The binding site on the mRNA interferase MazF3 poses a mixed chemical problem. Nonpolar leucine, isoleucine and proline side chains share the surface with a histidine, several glycines and loops bearing aspartates. A binder must cover the nonpolar parts while compensating any polar groups that it takes away from water.

Target sequence: MRPIHIAHLDKTRPVLVLTRELVRPYLTRVTIAPITSTIRGLSTEVPVGASNGLDHDSVVSCDNVVTVPTSTLGRLIGHLLPGQETQLAEAIRAAFDLA

Starting minibinder, 89 residues: SEAAFLRRRMFAVLLGPGAENVSPEVEAIVRRIAEEARRKGVVKESDPKTEWVLVTFEGQSFLVVFKKGTNEVLNLDILDEEVARSLAQ

Folding the sequences together gives this model.
């Protein structure tokens, strides 16, 4: 299951790691999606919350995927759950207009 | 069975305090599964604020997510066999 970390971007915020865990140790950059408590109800959002170690009901925003240096990631907050991984696949498919 | 009942109602259990009105029947089933998870479940993940426990109840695999240090259930997933096998590794 994909981890959720604090990330030191333009400001400190939680992020979901999209880069496959198997290859992350060998990479200097990581692709992430931001997590925000601003919930818009889009098909490109994945609901996340206390079960993922977050303080507030939030969403993973698949419209704002970014690749950053691995040093941008701070401490582990939690992980996606199996049901949320399925939702993520649908949200990524929607965000990139995939079949 | 209780697993089949939960499968039909599962969406109502997926999110913690944001979950909509969970019926007393679902709450009772979740409590029984959580008790079984504490009795004979296997801890798969111990995150900073959550603990994941894999348990088989009535022949069905479940993932129970507890608030760490408590018996409060934050989420319960019904796992298909492939996902359960992957997590058991």
């Amino acid at each position: 299951m994909r981890p959720i970390h604090i990330a030191h971007l333009d400001k400190t915020r939680p992020v979901l790691v999209l880069t496959r865990e198997l290859v992350r140790p060998y990479l200097t950059r990581v692709t992430i999606a931001p997590i925000t408590s601003t919930i818009r109800g889009l098909s490109t959002e994945v609901p996340v919350g206390a079960s993922n170690g977050l303080d507030h009901d939030s969403v993973v925003s698949c419209d704002n995927v970014v690749t950053v240096p691995t040093s941008t990631l701070g401490r582990l907050i939690g992980h996606l759950l199996p049901g949320q991984e399925t939702q993520l696949a649908e949200a990524i498919r929607a965000a990139f207009d995939l079949a | 069975s209780e697993a089949a009942f939960l499968r039909r109602r599962m969406f109502a259990v997926l999110l913690g305090p944001g979950a909509e009105n969970v019926s007393p029947e679902v709450e009772a089933i979740v409590r029984r599964i959580a008790e079984e998870a504490r009795r004979k479940g296997v801890v798969k993940e111990s995150d900073p604020k959550t603990e994941w426990v894999l348990v088989t109840f009535e022949g069905q695999s479940f993932l129970v997510v507890f608030k760490k240090g408590t018996n409060e259930v934050l989420n319960l997933d019904i796992l298909d066999e492939e996902v359960a096998r992957s997590l058991a590794q």

In the starting design, the binder's strands place T50, W52, L63, V65, L74 and N75 against a target surface formed by M1, A50, S51 and H79 to P82. Binder V83 reaches target P82 from the third helix. A binder loop carrying E45, D47, P48 and K49 meets target L76 to H79, along with G53 and D55.

Each mutant is made from the template, meaning the best design so far, and is compared with it. All structures and binding effects described here come from computation rather than measurement.

## Mutant 1: K49S

K49S is predicted to impair binding. In the template, this loop lysine lies against target G53 and forms a salt bridge with target D55. The mutant cannot be placed confidently on the target. Serine is short and uncharged, so loss of the ion pair is a likely cause.

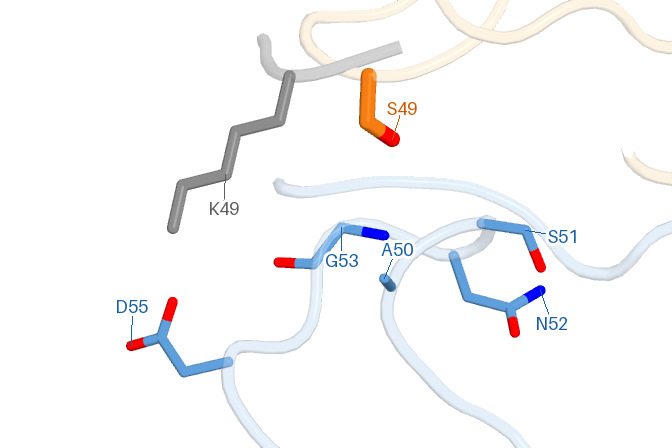
K49S near target S51, G53 and D55, with the old side chain in gray, the new one in orange and target residues in blue. The close-ups each come from a single predicted structure, whose polar contacts are dashed; some don't hold up in repeat predictions, and the text doesn't count them.

## Mutant 2: V65L

The V65L mutant ranks lower than the template. Binder V65, on the second strand, rests against target S51 and L81, whereas leucine yields no reliable model of the complex. Both residues are nonpolar, which points to shape: leucine may be too long for the space, and it generally favors strands less than valine does.

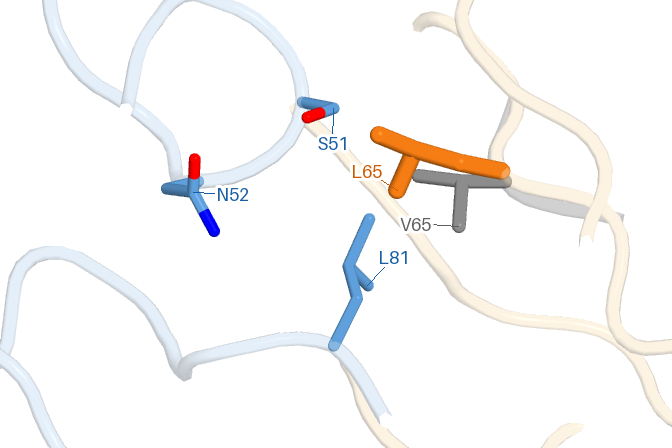
V65L laid onto the template's pose, with target S51, N52 and L81.

## Mutant 3: P48L

Predicted binding is impaired by P48L. The binder's loop proline contacts target L76 and I77, and without it the binding geometry becomes uncertain. Leucine could offer similar nonpolar surface, but it lacks the ring that restrains the backbone and may hold the neighboring binder residues in place.

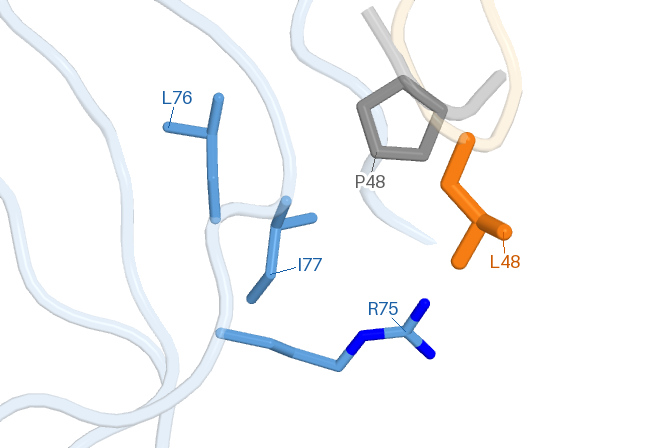
P48L beside target R75, L76 and I77.

## Mutant 4: K49E

The charge reversal K49E ranks lower. It removes the lysine that meets target G53 and D55, and no dependable arrangement emerges for the mutant. Glutamate could repel target D55, but neutral serine also ranks lower, so the missing positive charge is the simpler shared explanation.

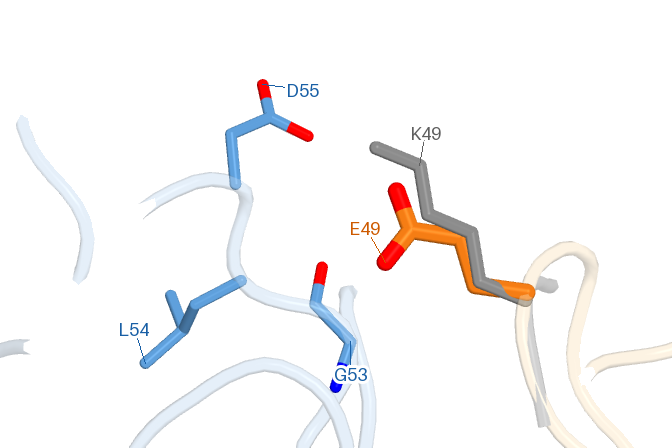
K49E superimposed on the template's pose, with target G53, L54 and D55.

## Mutant 5: L14R

L14R is predicted to improve binding, and this mutant becomes the template. Leucine, on the binder's first strand, has no stable contact with the target, while arginine forms a salt bridge with target D57. Its length and charge appear to bring this acidic loop residue within reach. Elsewhere, binder D77 gains a hydrogen bond to the backbone of target G83, which may also contribute.

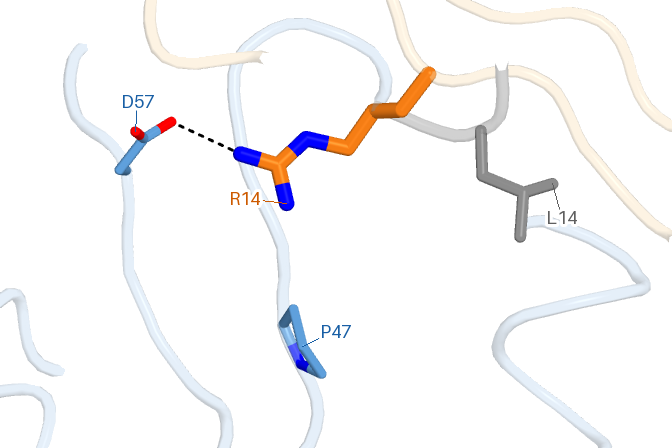
L14R with target P47 and D57.

## Mutant 6: K49L

K49L ranks far lower than the new template. Leucine retains some of lysine's hydrocarbon character, which might suit target G53, but it cannot pair with target D55. The mutant's placement is unresolved. Small polar, acidic and nonpolar replacements all rank lower here, consistent with a need for positive charge.

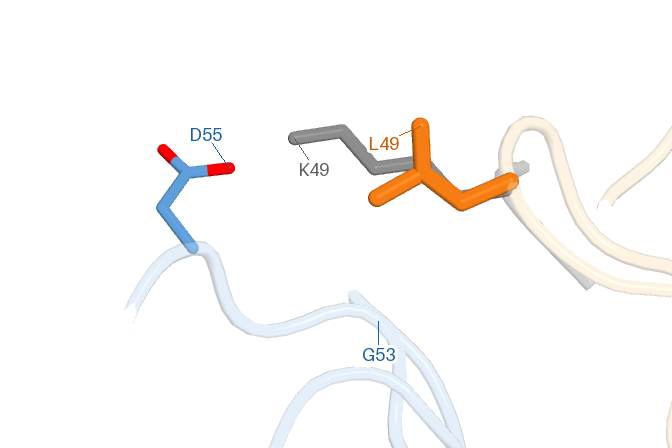
K49L overlaid on the template's pose, next to target G53 and D55.

## Mutant 7: F11R

With F11R, the design ranks higher, and the change is carried forward alongside L14R. The binder's loop phenylalanine makes no persistent target contact, and arginine only grazes target T86. So light a contact does not fully explain the gain. Arginine may simply be better suited to a partly solvated position at the rim.

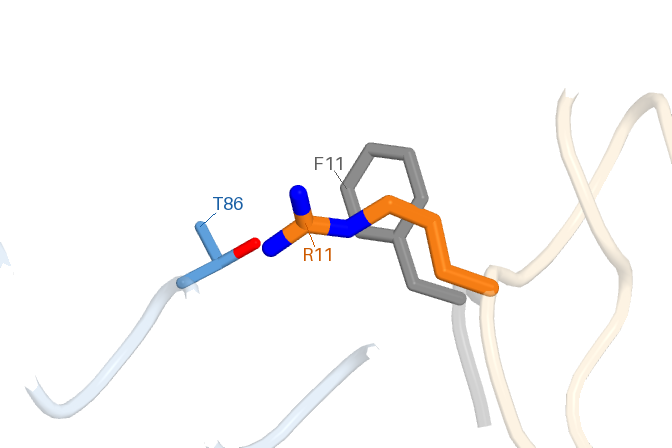
F11R near target T86.

## Mutant 8: P48L

Applied to the template that now carries R11 and R14, P48L is predicted to impair binding severely. Binder P48 here sits against target I77, and the leucine mutant again has no trustworthy pose. The added arginines apparently do not make up for the packing or loop restraint that proline provides.

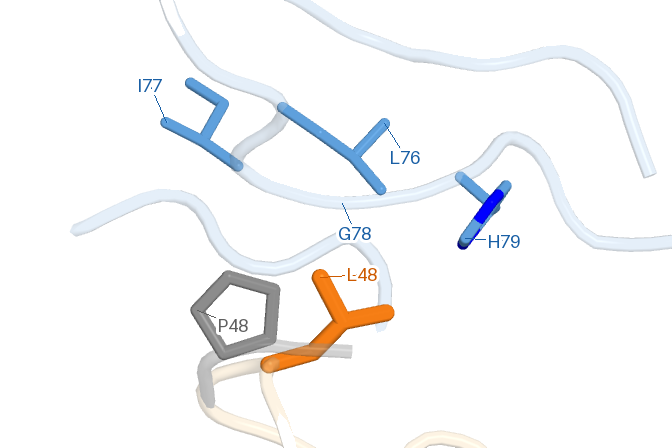
P48L alongside target L76, I77, G78 and H79.

## Mutant 9: L87W

A much lower ranking follows L87W. Binder L87, in the third helix, only brushes target M1 and P82. With tryptophan, the complex is no longer modelled with confidence. The large indole may crowd the interface or disturb the helix's own packing, so a light contact need not mean that there is room to fill.

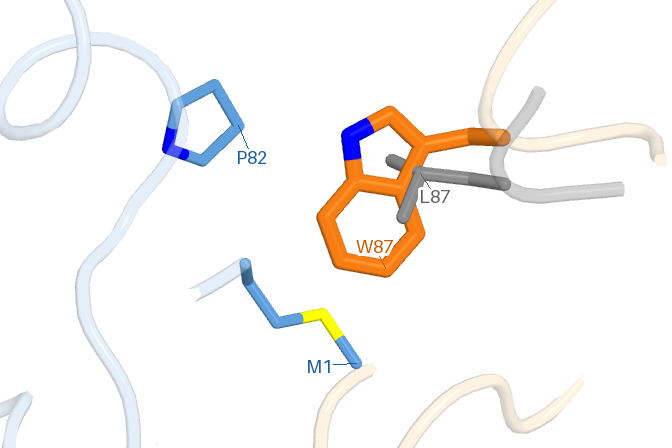
L87W with target M1 and P82.

## Mutant 10: D47T

D47T strongly impairs predicted binding. The binder's loop aspartate lies against target G78 and H79, and hydrogen bonds to both the backbone and the side chain of that histidine. Threonine loses these bonds and only skims target I77 and G78, while binder P48 loses its packing on target I77. New contacts from binder D77 to target P82 and binder L87 to target M1 do not compensate. The carboxylate seems to anchor this loop in a way that a hydroxyl cannot.

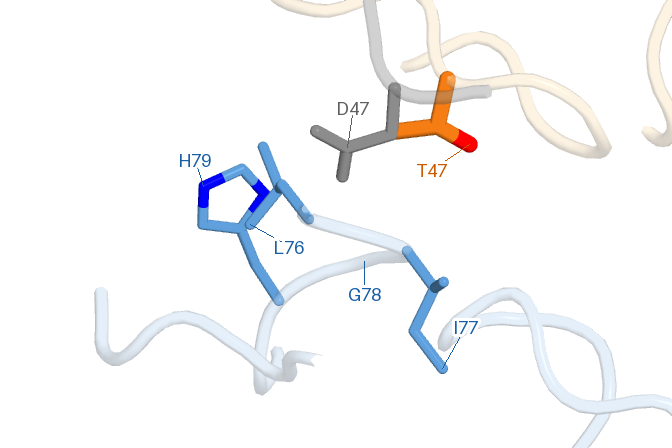
D47T beside target L76, I77, G78 and H79.

## Mutant 11: V43P

The V43P mutant ranks higher and becomes the template, retaining R11 and R14. Neither valine nor proline at this binder loop position makes steady contact with the target, so the effect appears indirect. Binder R11 now packs against target T86, and binder D77 against target P82. Contacts from binder E45 to target H79 and binder W52 to target L80 are lost. Proline may favor a useful loop conformation, though the contacts alone do not establish the cause.

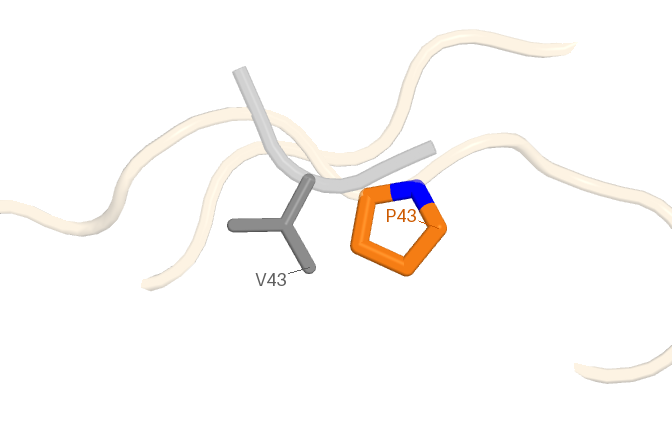
V43P, with no target residue close enough to be drawn.

## Mutant 12: R14G

R14G is predicted to impair binding greatly. Glycine gives up the salt bridge to target D57, and binder R11 also loses its packing against target T86. A new contact between binder P17 and target V48 does not offset this. The lost charge pair is a likely cause, perhaps compounded by glycine loosening the first strand.

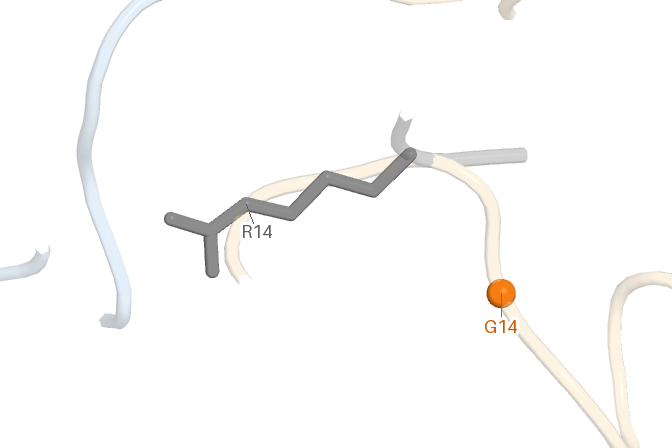
R14G with the old binder laid onto the new pose, and no target residue near enough to show.

## Mutant 13: D77W

The change D77W puts the design far lower in the ranking. Binder D77, on the fourth strand, contacts target P82 and hydrogen bonds to the backbone of target G83. The tryptophan mutant has no well-defined binding mode. Backbone amides at the start of a helix often favor a compact hydrogen-bond acceptor, a role that indole cannot fill.

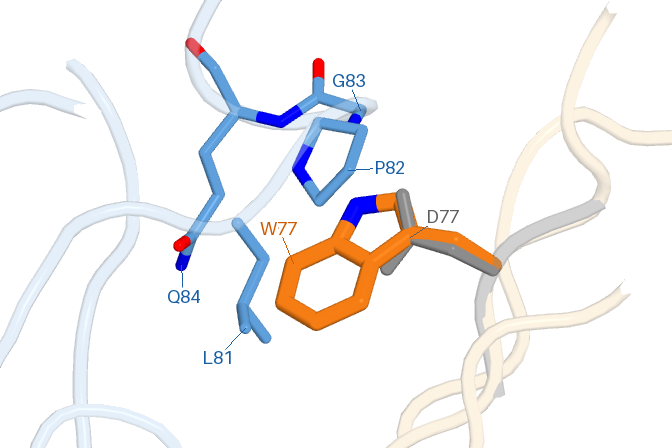
D77W placed on the template's pose, with target L81, P82, G83 and Q84.

## Mutant 14: D77I

Predicted binding is heavily impaired by D77I, and the mutant's position on the target is uncertain. Isoleucine suits a strand and could in principle pack against target P82, but its side chain cannot accept a hydrogen bond from target G83. Because it is much smaller than tryptophan, bulk alone is unlikely to explain both results.

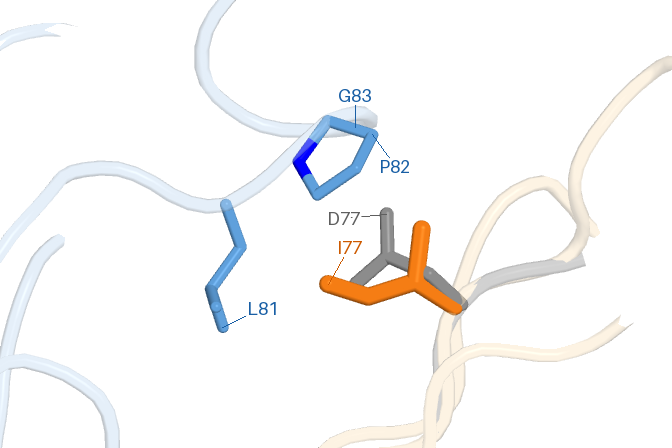
D77I laid onto the template's pose, near target L81, P82 and G83.

## Mutant 15: L79Q

L79Q ranks much lower than the template. Binder L79, also on the fourth strand, joins binder L63 and V83 in covering target P82. Glutamine gives no convincing docked structure. A polar amide is probably a poor partner for the hydrocarbon ring of proline, since it would shed water without gaining a hydrogen bond from the ring.

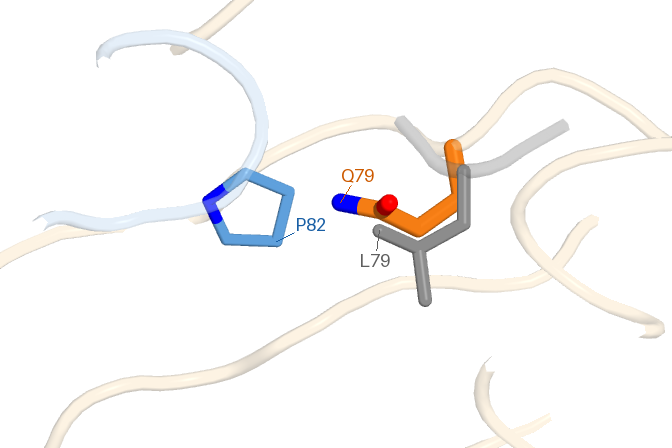
L79Q next to target P82.

## Mutant 16: D77M

D77M is predicted to impair binding sharply. The template's contacts with target P82 and G83 give way to an unreliable pose. Methionine is flexible enough to adapt to many nonpolar surfaces, but it is a weak hydrogen-bond acceptor. Similar outcomes for aromatic, branched and flexible replacements suggest that aspartate's polar interaction is what matters.

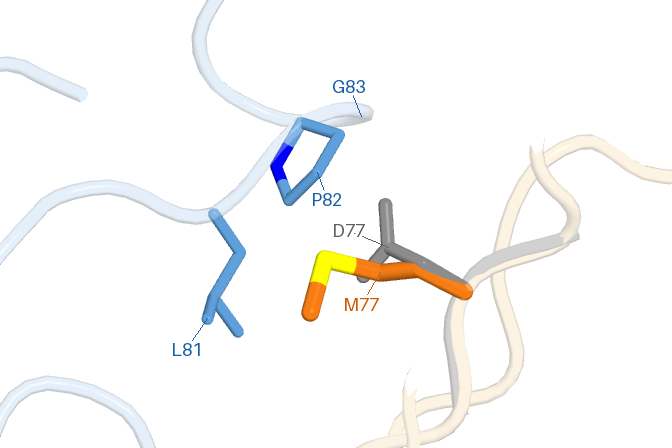
D77M superimposed on the template's pose, with target L81, P82 and G83.

## Mutant 17: G18R

With G18R, the design ranks lower. The binder's loop glycine makes only glancing contact with target D57, whereas arginine packs against it and forms a salt bridge. These added contacts do not explain the outcome. The loop may need glycine's backbone freedom, or another arginine may add little where binder R14 already pairs with the same aspartate.

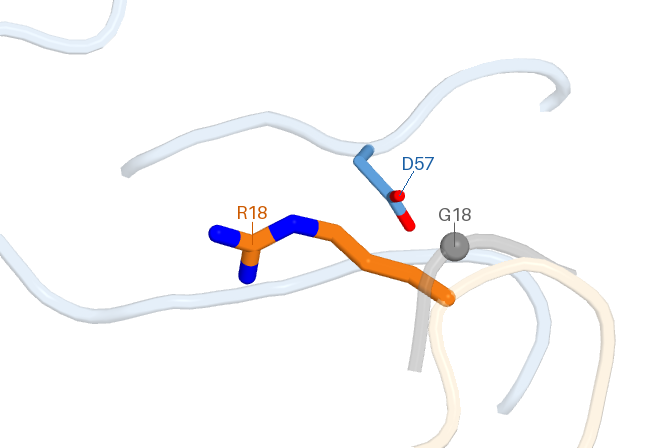
G18R beside target D57.

## Mutant 18: R14E

R14E ranks far lower. The salt bridge to target D57 disappears, and glutamate finds no lasting target contact in its place. Like charges may repel here. More generally, leucine, glycine and glutamate each rank below arginine at this binder position, which supports the inference that the ion pair is valuable.

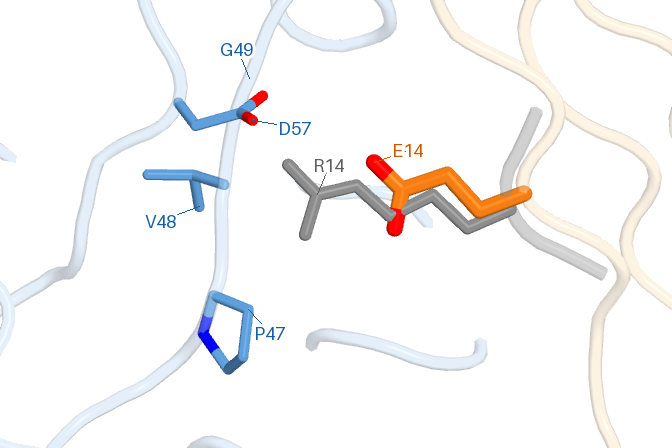
R14E with target P47, V48, G49 and D57.

## Mutant 19: L87Y

L87Y greatly impairs predicted binding, so the template stands. Leucine's faint contact with target P82 is replaced by tyrosine packing against target M1. Meanwhile, binder D47 loses its packing on target H79, and binder V83 on target P82. As with tryptophan, an aromatic ring here may disturb the fit of more important parts of the interface.

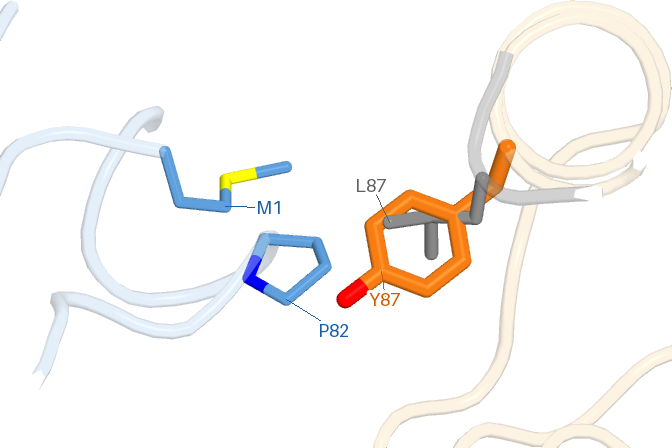
L87Y near target M1 and P82.

## The final design and the target's preferences

The best design is mutant 11, which combines F11R, L14R and V43P. It ranks far higher than the starting design, and its interface is predicted with confidence.

Final sequence: SEAAFLRRRMRAVRLGPGAENVSPEVEAIVRRIAEEARRKGVPKESDPKTEWVLVTFEGQSFLVVFKKGTNEVLNLDILDEEVARSLAQ

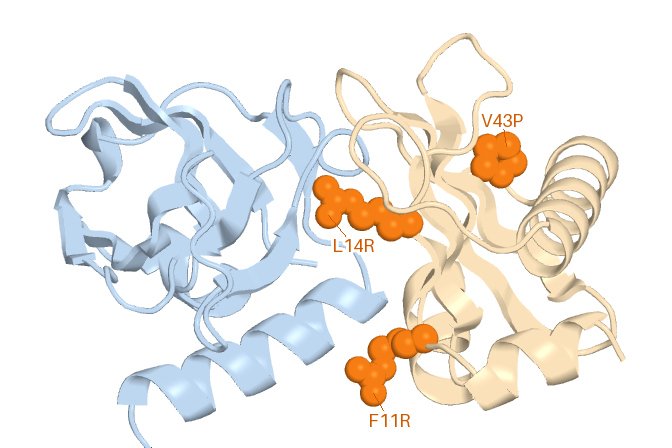
The final complex, with the target in pale blue, the binder in pale orange and the side chains introduced by F11R, L14R and V43P as orange spheres.

The predictions favor a closely fitted, largely nonpolar center over target L81 and P82. Binder V65 and L79 are preferred to a longer and a more polar replacement, respectively. Binder T50, W52, L63, L74, N75 and V83 complete this face, although no mutant tests them.

Around that center, the favored side chains match specific polar groups. Binder K49 and R14 supply long, positive partners for target D55 and D57. Binder D47 and D77 supply short hydrogen-bond acceptors for target H79 and the backbone of target G83. Arginine is preferred to phenylalanine at binder position 11, beside target T86, and proline is favored at binder positions 43 and 48, possibly for loop shape.

The predictions disfavor removing or reversing the charges at binder positions 14 and 49, replacing D47 with threonine or D77 with a nonpolar residue, and putting large aromatic rings at position 87. They also favor keeping binder G18 over an arginine, since an added salt bridge does not by itself improve predicted binding.